Target, ribonuclease P protein component 2 from Candidatus Micrarchaeota: MIPTMREKRRYIHFKLECNRRLSETEAKDELYNAILSFLGELGFSKANPRLVEFNDNSGILMCCNPEVQRVKAALALVDKIKGENGCIRVLKVSGMIGKLQ

Starting antibody Fv: VH: QVKLVQSGAEVKKPGASVKVSCKASGYTFTDYNIAWVRQAPGQGLEWIGEIDPEDGETNYAQKFQGRATMTADTSTSTVYMELSSLRSEDTAVYYCARKIPVGSIMSVWGQGTTVTVSS VL: DIQMTQSPSSLSASVGDRVTITCQASQDIDNALNWYQQKPGKAPKLLIYYAEERGSGVPSRFSGSGSGTDYTFTISSLQPEDIATYYCQQGYDSPSTFGGGTKVEIK

Predicted complex (target, then binder):
């Protein structure tokens, strides 16, 4: 394996904008399916997305740093949530606080 | 269920060291950092530092740099915090907390470990 | 280090009252502001993160607002079980720092 810099995690603060409140499980399904649909199986595996916080249609999604722009693109393409009109607003993308250099 | 369970109370003399454990369960241990926060009697909360269990990377408040040492054992899902050269002002309850690094969000806390440093 | 100035240090209110606690940071912290509740003898509990987002299982009477350096935590209708000390905390820069706390009592 070629030595590389260790990949770092990025965190995406997001809001689900739709007419219903989703459970954590429903939100995870919507987010992961959107990412899988856009990136495919290989891209999904590389991004390794994880929902790390969710409540009241807002949350934090973790992914591998090299893939963050593709994950953001996947989320930006969403126009249906649970089959109804909706979108996913990305509010902030960051790494670890105090180590974002 | 997400849970952090800490080791029991300690009584130490000035100049000694203490090592407090924090065992995590109910979540993927390496997905979150563990932060340590202390509270002296009748006082507010003070952040000591944190560890990323995935790679062992640590970050300490300047006040504790050189005295605090944090380690993680992924095989037991346990973090340890050691504080050396204890003084009476180190008497406090020491908490571990599961931390989402962005925003420093401490969503789940251990029960606390009382450390008493008496002359 | 970012200093967090929390006020008031204590307050006394009746059940049903609206309670407001403020927190001011020594610099802009870009909404990286969390609120915790701590009951006597217990660990702190996260109530609000990112200035306005309620933590899981947190009652809707708890809310947060603010931006920049100025943040507000509100209990819309104080309940007996809300007797506690409340802390703000900035998560913008290391070291993470806490406000001095606000002790809330029922009169």
């Amino acid at each position: 394996m070629i030595p590389t810099m260790r990949e770092k995690r990025r965190y995406i603060h997001f809001k689900l904008e739709c007419n219903r409140r989703l459970s954590e499980t429903e939100a995870k399904d919507e987010l992961y399916n959107a990412i899988l649909s856009f990136l495919g199986e290989l891209g999904f595996s590389k991004a390794n997305p994880r929902l790390v916080e969710f409540n009241d249609n807002s949350g934090i999604l973790m992914c591998c740093n090299p893939e963050v722009q593709r994950v953001k693109a996947a989320l930006a393409l969403v126009d249906k949530i649970k089959g109804e009109n909706g979108c996913i607003r990305v509010l902030k993308v960051s790494g670890m606080i105090g180590k974002l250099q | 269920q997400v849970k952090l369970v800490q080791s029991g109370a300690e009584v130490k003399k000035p100049g000694a060291s203490v090592k407090v454990s924090c065992k995590a369960s109910g979540y993927t241990f390496t997905d979150y950092n563990i932060a340590w926060v202390r509270q002296a009697p009748g006082q507010g909360l003070e952040w000591i530092g944190e560890i990323d269990p995935e790679d062992g990377e640590t970050n300490y408040a300047q006040k504790f740099q050189g005295r605090a040492t944090m380690t993680a054992d992924t095989s037991t899902s346990t973090v340890y915090m050691e504080l050396s050269s204890l003084r009476s002002e180190d008497t406090a309850v020491y908490y571990c907390a599961r931390k989402i690094p962005v925003g420093s969000i401490m969503s789940v806390w251990g029960q606390g470990t009382t450390v008493t440093v008496s002359s | 280090d970012i200093q967090m100035t929390q006020s008031p240090s204590s307050l006394s209110a009746s059940v049903g009252d609206r309670v407001t606690i403020t927190c001011q940071a020594s610099q802009d912290i870009d909404n990286a502001l969390n609120w915790y509740q701590q009951k006597p003898g217990k660990a702190p509990k996260l109530l609000i993160y990112y200035a306005e987002e309620r933590g899981s299982g947190v009652p809707s009477r708890f809310s947060g607002s603010g931006s920049g350096t100025d943040y507000t935590f509100t209990i819309s209708s104080l309940q007996p079980e809300d007797i506690a000390t409340y802390y703000c905390q900035q998560g913008y820069d290391s070291p993470s720092t806490f406000g001095g706390g606000t002790k809330v009592e029922i009169k």

The site spans a strand surface bearing Tyr11, His13, Val52 and Ile60, flanked by basic residues such as Arg9, Arg50, Lys92 and Lys99. Binder residues are marked VH or VL and numbered sequentially along each chain; unmarked residues belong to the target. All structures here are models, and the effects on binding are estimates that no experiment has tested.

## Both CDR3 loops

Q: What does VH V102I/VL Y92D do to the starting design?

A: It is predicted to strengthen binding and becomes the incumbent. The larger VH Ile102 retains Tyr11 and Ile60 and also reaches Lys92, Val93, Ser94 and Gln101. VL Tyr92 only grazed Ile97, whereas aspartate forms a salt bridge with Lys99 and hydrogen bonds with Gln101 and the Leu100 backbone. Either substitution could be responsible.

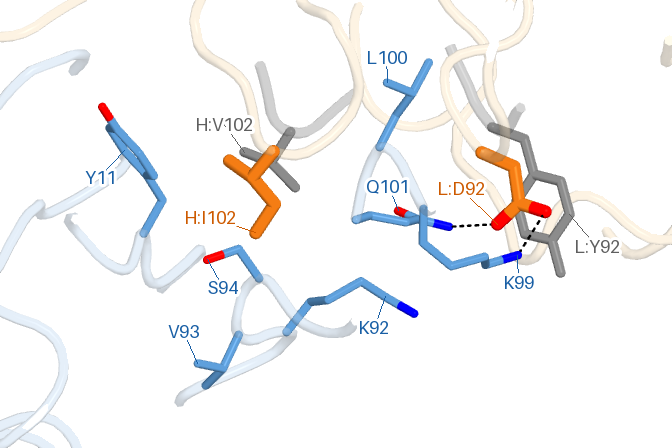
VH V102I/VL Y92D near Tyr11, Lys92, Lys99 and Gln101, with old side chains gray, new ones orange and target residues blue. The close-ups each come from a single predicted structure, whose polar contacts are dashed; some don't hold up in repeat predictions, and the text doesn't count them.

## VH 32

Q: How does VH Y32I, in CDR-H1, fare?

A: It is computed to be favorable and is carried forward. Isoleucine still packs against Val52 but gives up tyrosine's hydrogen bond to that residue's backbone. The contacts do not explain the gain, though a compact aliphatic group may fit better.

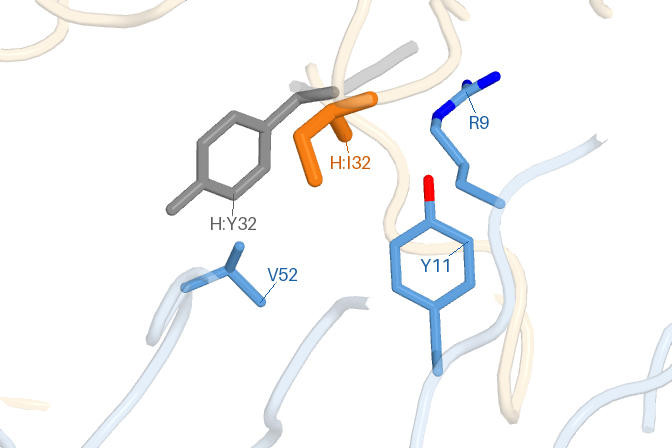
VH Y32I with Arg9, Tyr11 and Val52.

## VH 52 and 101

Q: What follows from VH D52N/P101V, in CDR-H2 and CDR-H3?

A: A large predicted loss. Neutral asparagine cannot keep aspartate's salt bridges to Lys8 and Arg9. Valine rests against Tyr11 as proline did, so the missing charge is the more visible suspect.

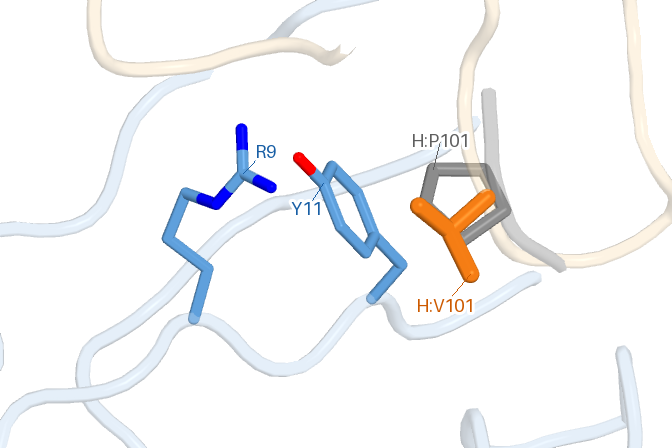
VH P101V with Arg9 and Tyr11.

## VH 52 and VL 96

Q: And VH D52K/VL S96N?

A: The calculation strongly disfavors it. Lysine pairs with Glu7 instead of Lys8 and Arg9, and VH Asp55 and VH Glu57 also release Lys8, perhaps through charge repulsion. In CDR-L3, asparagine loses serine's faint contact with Leu100.

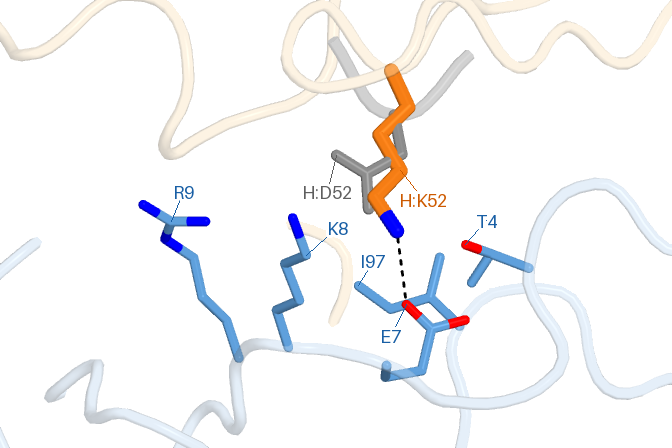
VH D52K with Glu7, Lys8 and Arg9.

## VH 54

Q: Does VH E54A, in CDR-H2, change anything?

A: Predicted binding is essentially unchanged, and the incumbent stays. Alanine gives up a salt bridge to Arg9, which may matter little because VH Asp52 also pairs with that arginine.

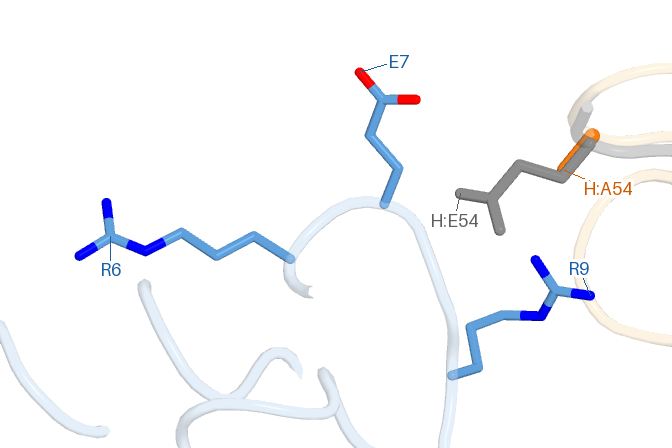
VH E54A with Arg6, Glu7 and Arg9.

## VH 32 and 55

Q: What about VH I32F/D55Q?

A: This mutant is expected to hurt considerably. Phenylalanine packs on Val52 just as isoleucine does. Glutamine in CDR-H2 drops the salt bridge to Lys8, and VH Asp52 loses its own. Added bulk, lost charge or both could be the cause.

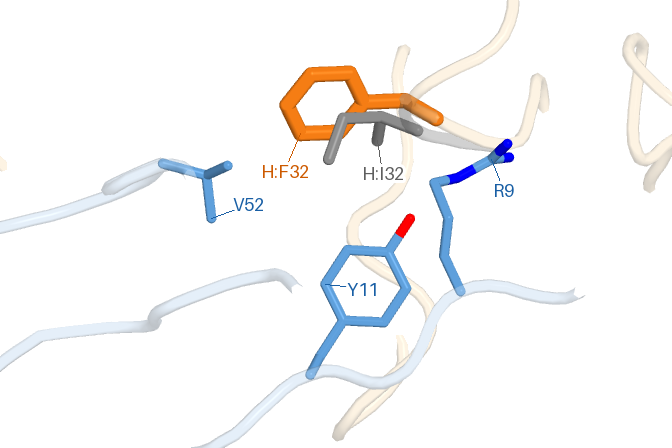
VH I32F with Arg9, Tyr11 and Val52.

## VH 52 and VL 54

Q: How does VH D52L/VL R54K compare?

A: It is predicted to weaken binding. Nonpolar leucine finds no lasting partner in place of Lys8 and Arg9. In CDR-L2, lysine preserves the backbone hydrogen bond to Asn55 but not arginine's salt bridge to Asp56.

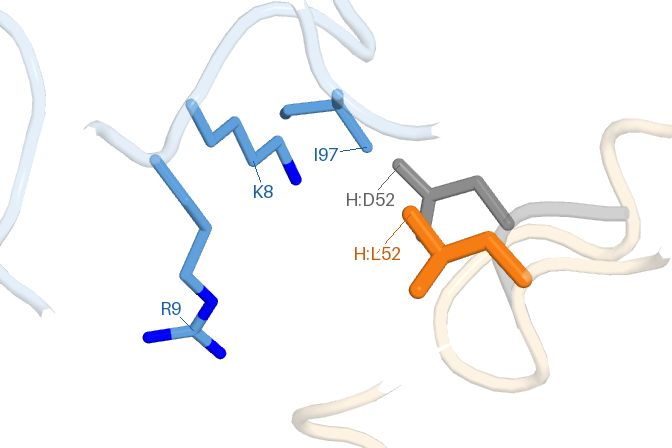
VH D52L with Lys8, Arg9 and Ile97.

## VH 31 and 55

Q: What is the effect of VH D31E/D55K?

A: It is computed to be unfavorable. Glutamate in CDR-H1 reproduces aspartate's contacts, including the Arg50 salt bridge. Lysine, however, lies against like-charged Lys8, which loses its pairings with the CDR-H2 acids. The charge reversal seems the likelier cause.

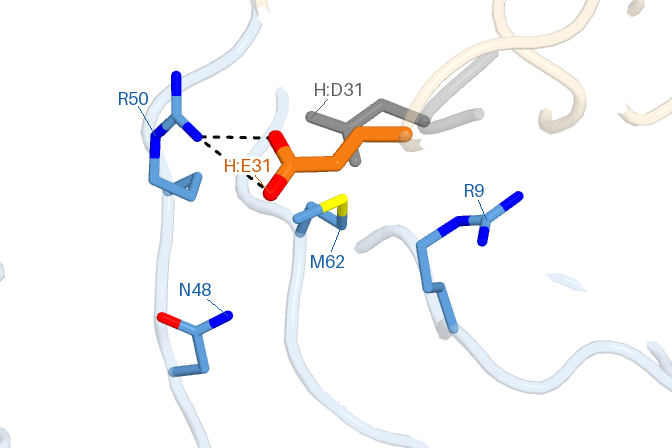
VH D31E with Arg9, Arg50 and Met62.

## VH 33

Q: Where does VH N33K, in CDR-H1, lead?

A: To no clear predicted change, so it is not kept. The hydrogen bond to Arg9 goes, as do the Lys8 bridges from VH Asp52 and VH Asp55. New contacts elsewhere with Arg50 and His13 may compensate, or those bridges may be individually dispensable.

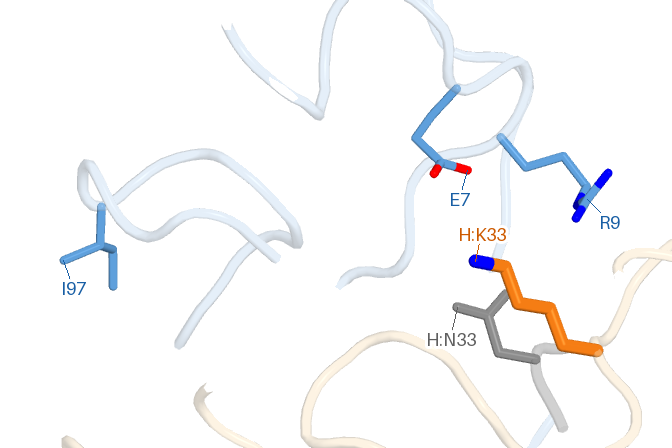
VH N33K with Glu7, Arg9 and Ile97.

## VH 52 and VL 92

Q: How does VH D52F/VL D92T do?

A: The calculation disfavors it. Phenylalanine merely brushes Arg9 and Tyr11, replacing salt bridges, and CDR-H1 loses hydrogen bonds to Arg9. Threonine lacks aspartate's hydrogen bond to Gln101. Both ends of the interface thus shed polar contacts.

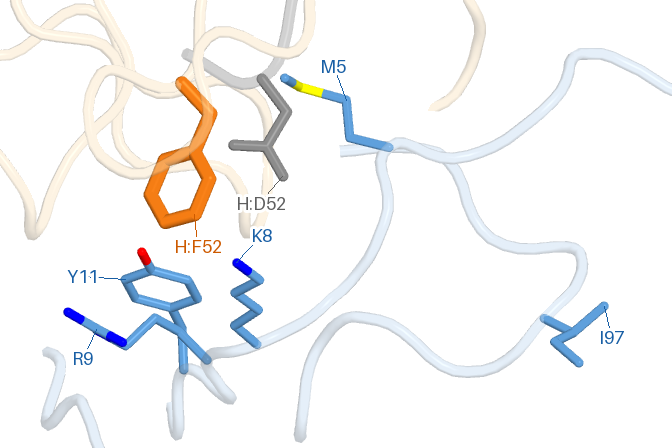
VH D52F with Lys8, Arg9 and Tyr11.

## VL 53 and 91

Q: What happens with VL E53G/G91W, in CDR-L2 and CDR-L3?

A: A large loss is predicted, and the complex cannot be modeled reliably. The glutamate had engaged His13, Lys15 and Ser58, while the glycine lay near Leu100 and Gln101. Tryptophan may not fit there, but no dependable contacts exist to confirm this.

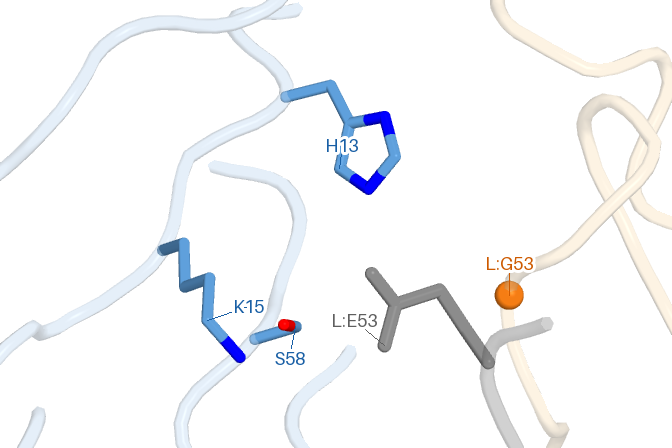
VL E53G with His13, Lys15 and Ser58.

## VH 103 and VL 50

Q: What comes of VH G103M/VL Y50L, in CDR-H3 and CDR-L2?

A: It is predicted to weaken binding sharply. Methionine packs against Lys92, but glycine's backbone hydrogen bond to Leu100 disappears. Leucine retains His13 while losing tyrosine's Lys92 packing and Gln101 hydrogen bond. Both plausibly loosen the hold on the target's C-terminal tail.

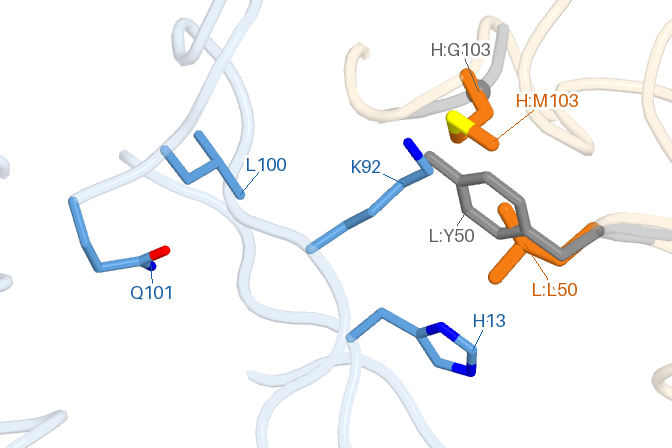
VH G103M/VL Y50L with His13, Lys92, Leu100 and Gln101.

## VH 53 and VL 92

Q: And VH P53L/VL D92F?

A: It is computed to be highly unfavorable. Phenylalanine lies against Gln101 without aspartate's hydrogen bond. Neither residue at VH 53 steadily touches the target, but removing proline may reshape CDR-H2, since nearby contacts with Lys8 and Val52 vanish.

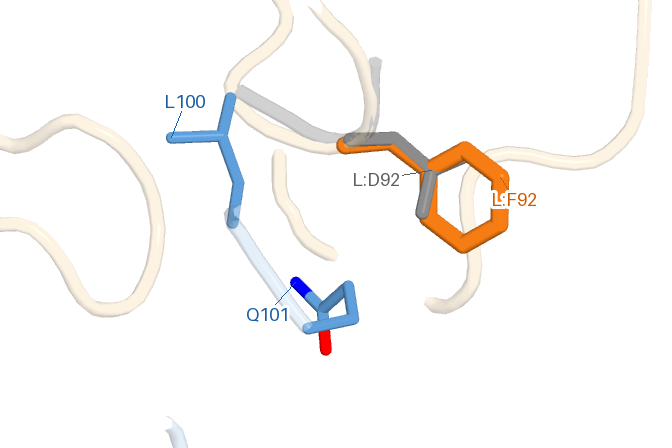
VL D92F with Leu100 and Gln101.

## VL 53 and 55

Q: What does VL E53F/G55Q, in CDR-L2, bring?

A: A predicted gain, making this mutant the incumbent. Phenylalanine trades the Lys15 salt bridge and Ser58 hydrogen bond for packing across His13, Ser58 and Leu91, a patch that appears to suit a ring. Glycine hardly reached Asn55, whereas glutamine hydrogen-bonds to the target's Glu53. Their contributions cannot be separated.

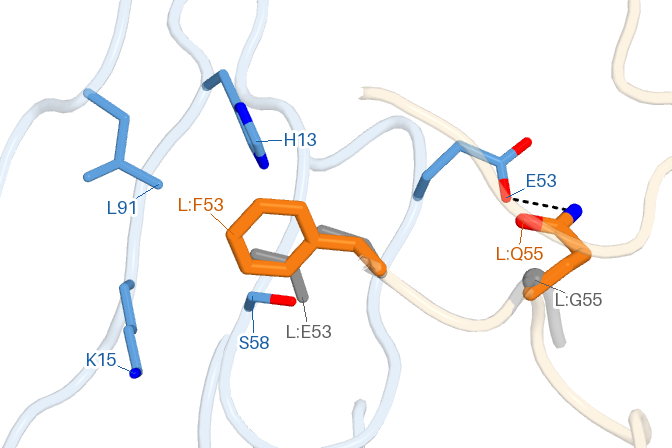
VL E53F/G55Q with the target's His13, Lys15, Glu53, Ser58 and Leu91.

## VH 52 and 102

Q: How does VH D52W/I102W fare?

A: It is expected to hurt badly, and no trustworthy bound arrangement emerges. One tryptophan removes the charge facing Lys8 and Arg9; the other may overfill the space beside Tyr11 and Ile60.

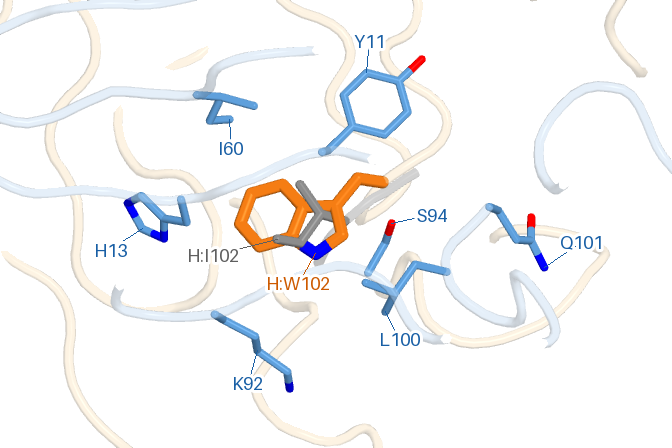
VH I102W with Tyr11, Ile60, Lys92 and Ser94.

## VH 55 and VL 50

Q: What about VH D55S/VL Y50D?

A: The result is a predicted loss. Serine lets go of Lys8. Aspartate bonds to His13 and Lys92 but abandons Gln101, and VL Asp30 loses Lys92, so the new salt bridge may simply replace an existing one.

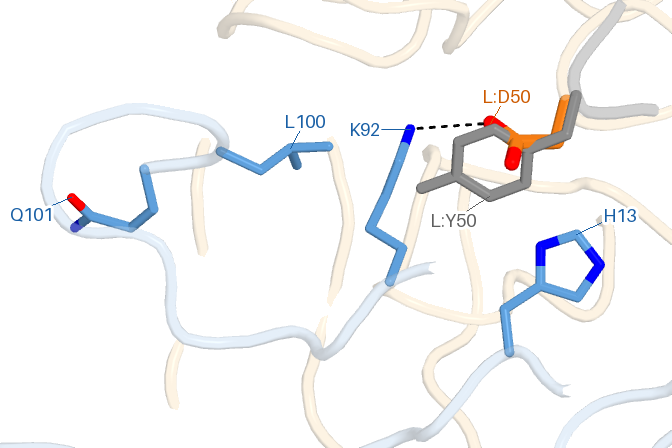
VL Y50D with His13, Lys92 and Gln101.

## VL 94

Q: Does VL S94N, in CDR-L3, make a difference?

A: The calculation rates it about level with the incumbent, which stays. Both side chains only skim Gly98. Hydrogen bonds to Leu100 and Gln101 lapse elsewhere, and the contacts do not explain why this costs so little.

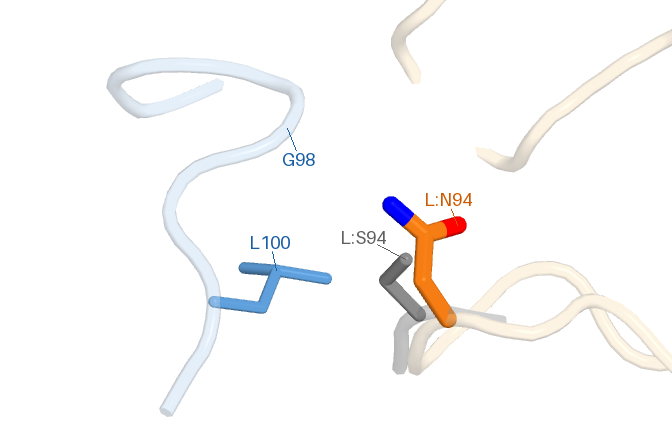
VL S94N with Gly98 and Leu100.

## What this target wants

The best design carries VH Y32I/V102I and VL E53F/G55Q/Y92D. It is predicted to bind far better than the start, with a confidently modeled interface.

Its sequence: VH: QVKLVQSGAEVKKPGASVKVSCKASGYTFTDINIAWVRQAPGQGLEWIGEIDPEDGETNYAQKFQGRATMTADTSTSTVYMELSSLRSEDTAVYYCARKIPIGSIMSVWGQGTTVTVSS VL: DIQMTQSPSSLSASVGDRVTITCQASQDIDNALNWYQQKPGKAPKLLIYYAEFRQSGVPSRFSGSGSGTDYTFTISSLQPEDIATYYCQQGDDSPSTFGGGTKVEIK

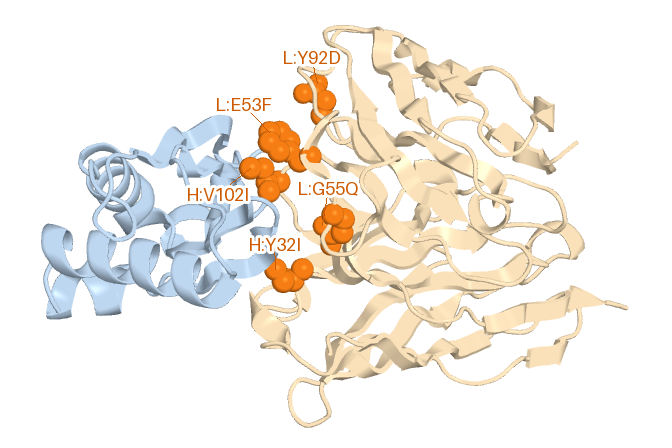
The final complex, target pale blue and binder pale orange, with substituted side chains as orange spheres.

The predictions favor a hydrophobic center: isoleucine at VH 32 against Val52, and at VH 100 and 102 against Tyr11 and Ile60. Aromatic rings at VL 50 and 53 cover His13, and glutamine at VL 55 bonds to the target's Glu53.

Around this center they favor acids facing basic residues: VH 31 at Arg50, VH 52 and 55 at Lys8 and Arg9, and VL 92 at Lys99. VL Asp92, VL Tyr50 and the backbone of VH Gly103 hold the tail at Leu100 and Gln101. The single substitutions tried at VH 33, VH 54 and VL 94 make little predicted difference.

The calculations argue against removing or reversing the charge at VH 52 or 55, replacing VL Asp92 or VL Tyr50, and adding bulk at VH 103 or tryptophan at VH 102 or VL 91. All these warnings come from double mutants, so blame on any one position remains an inference.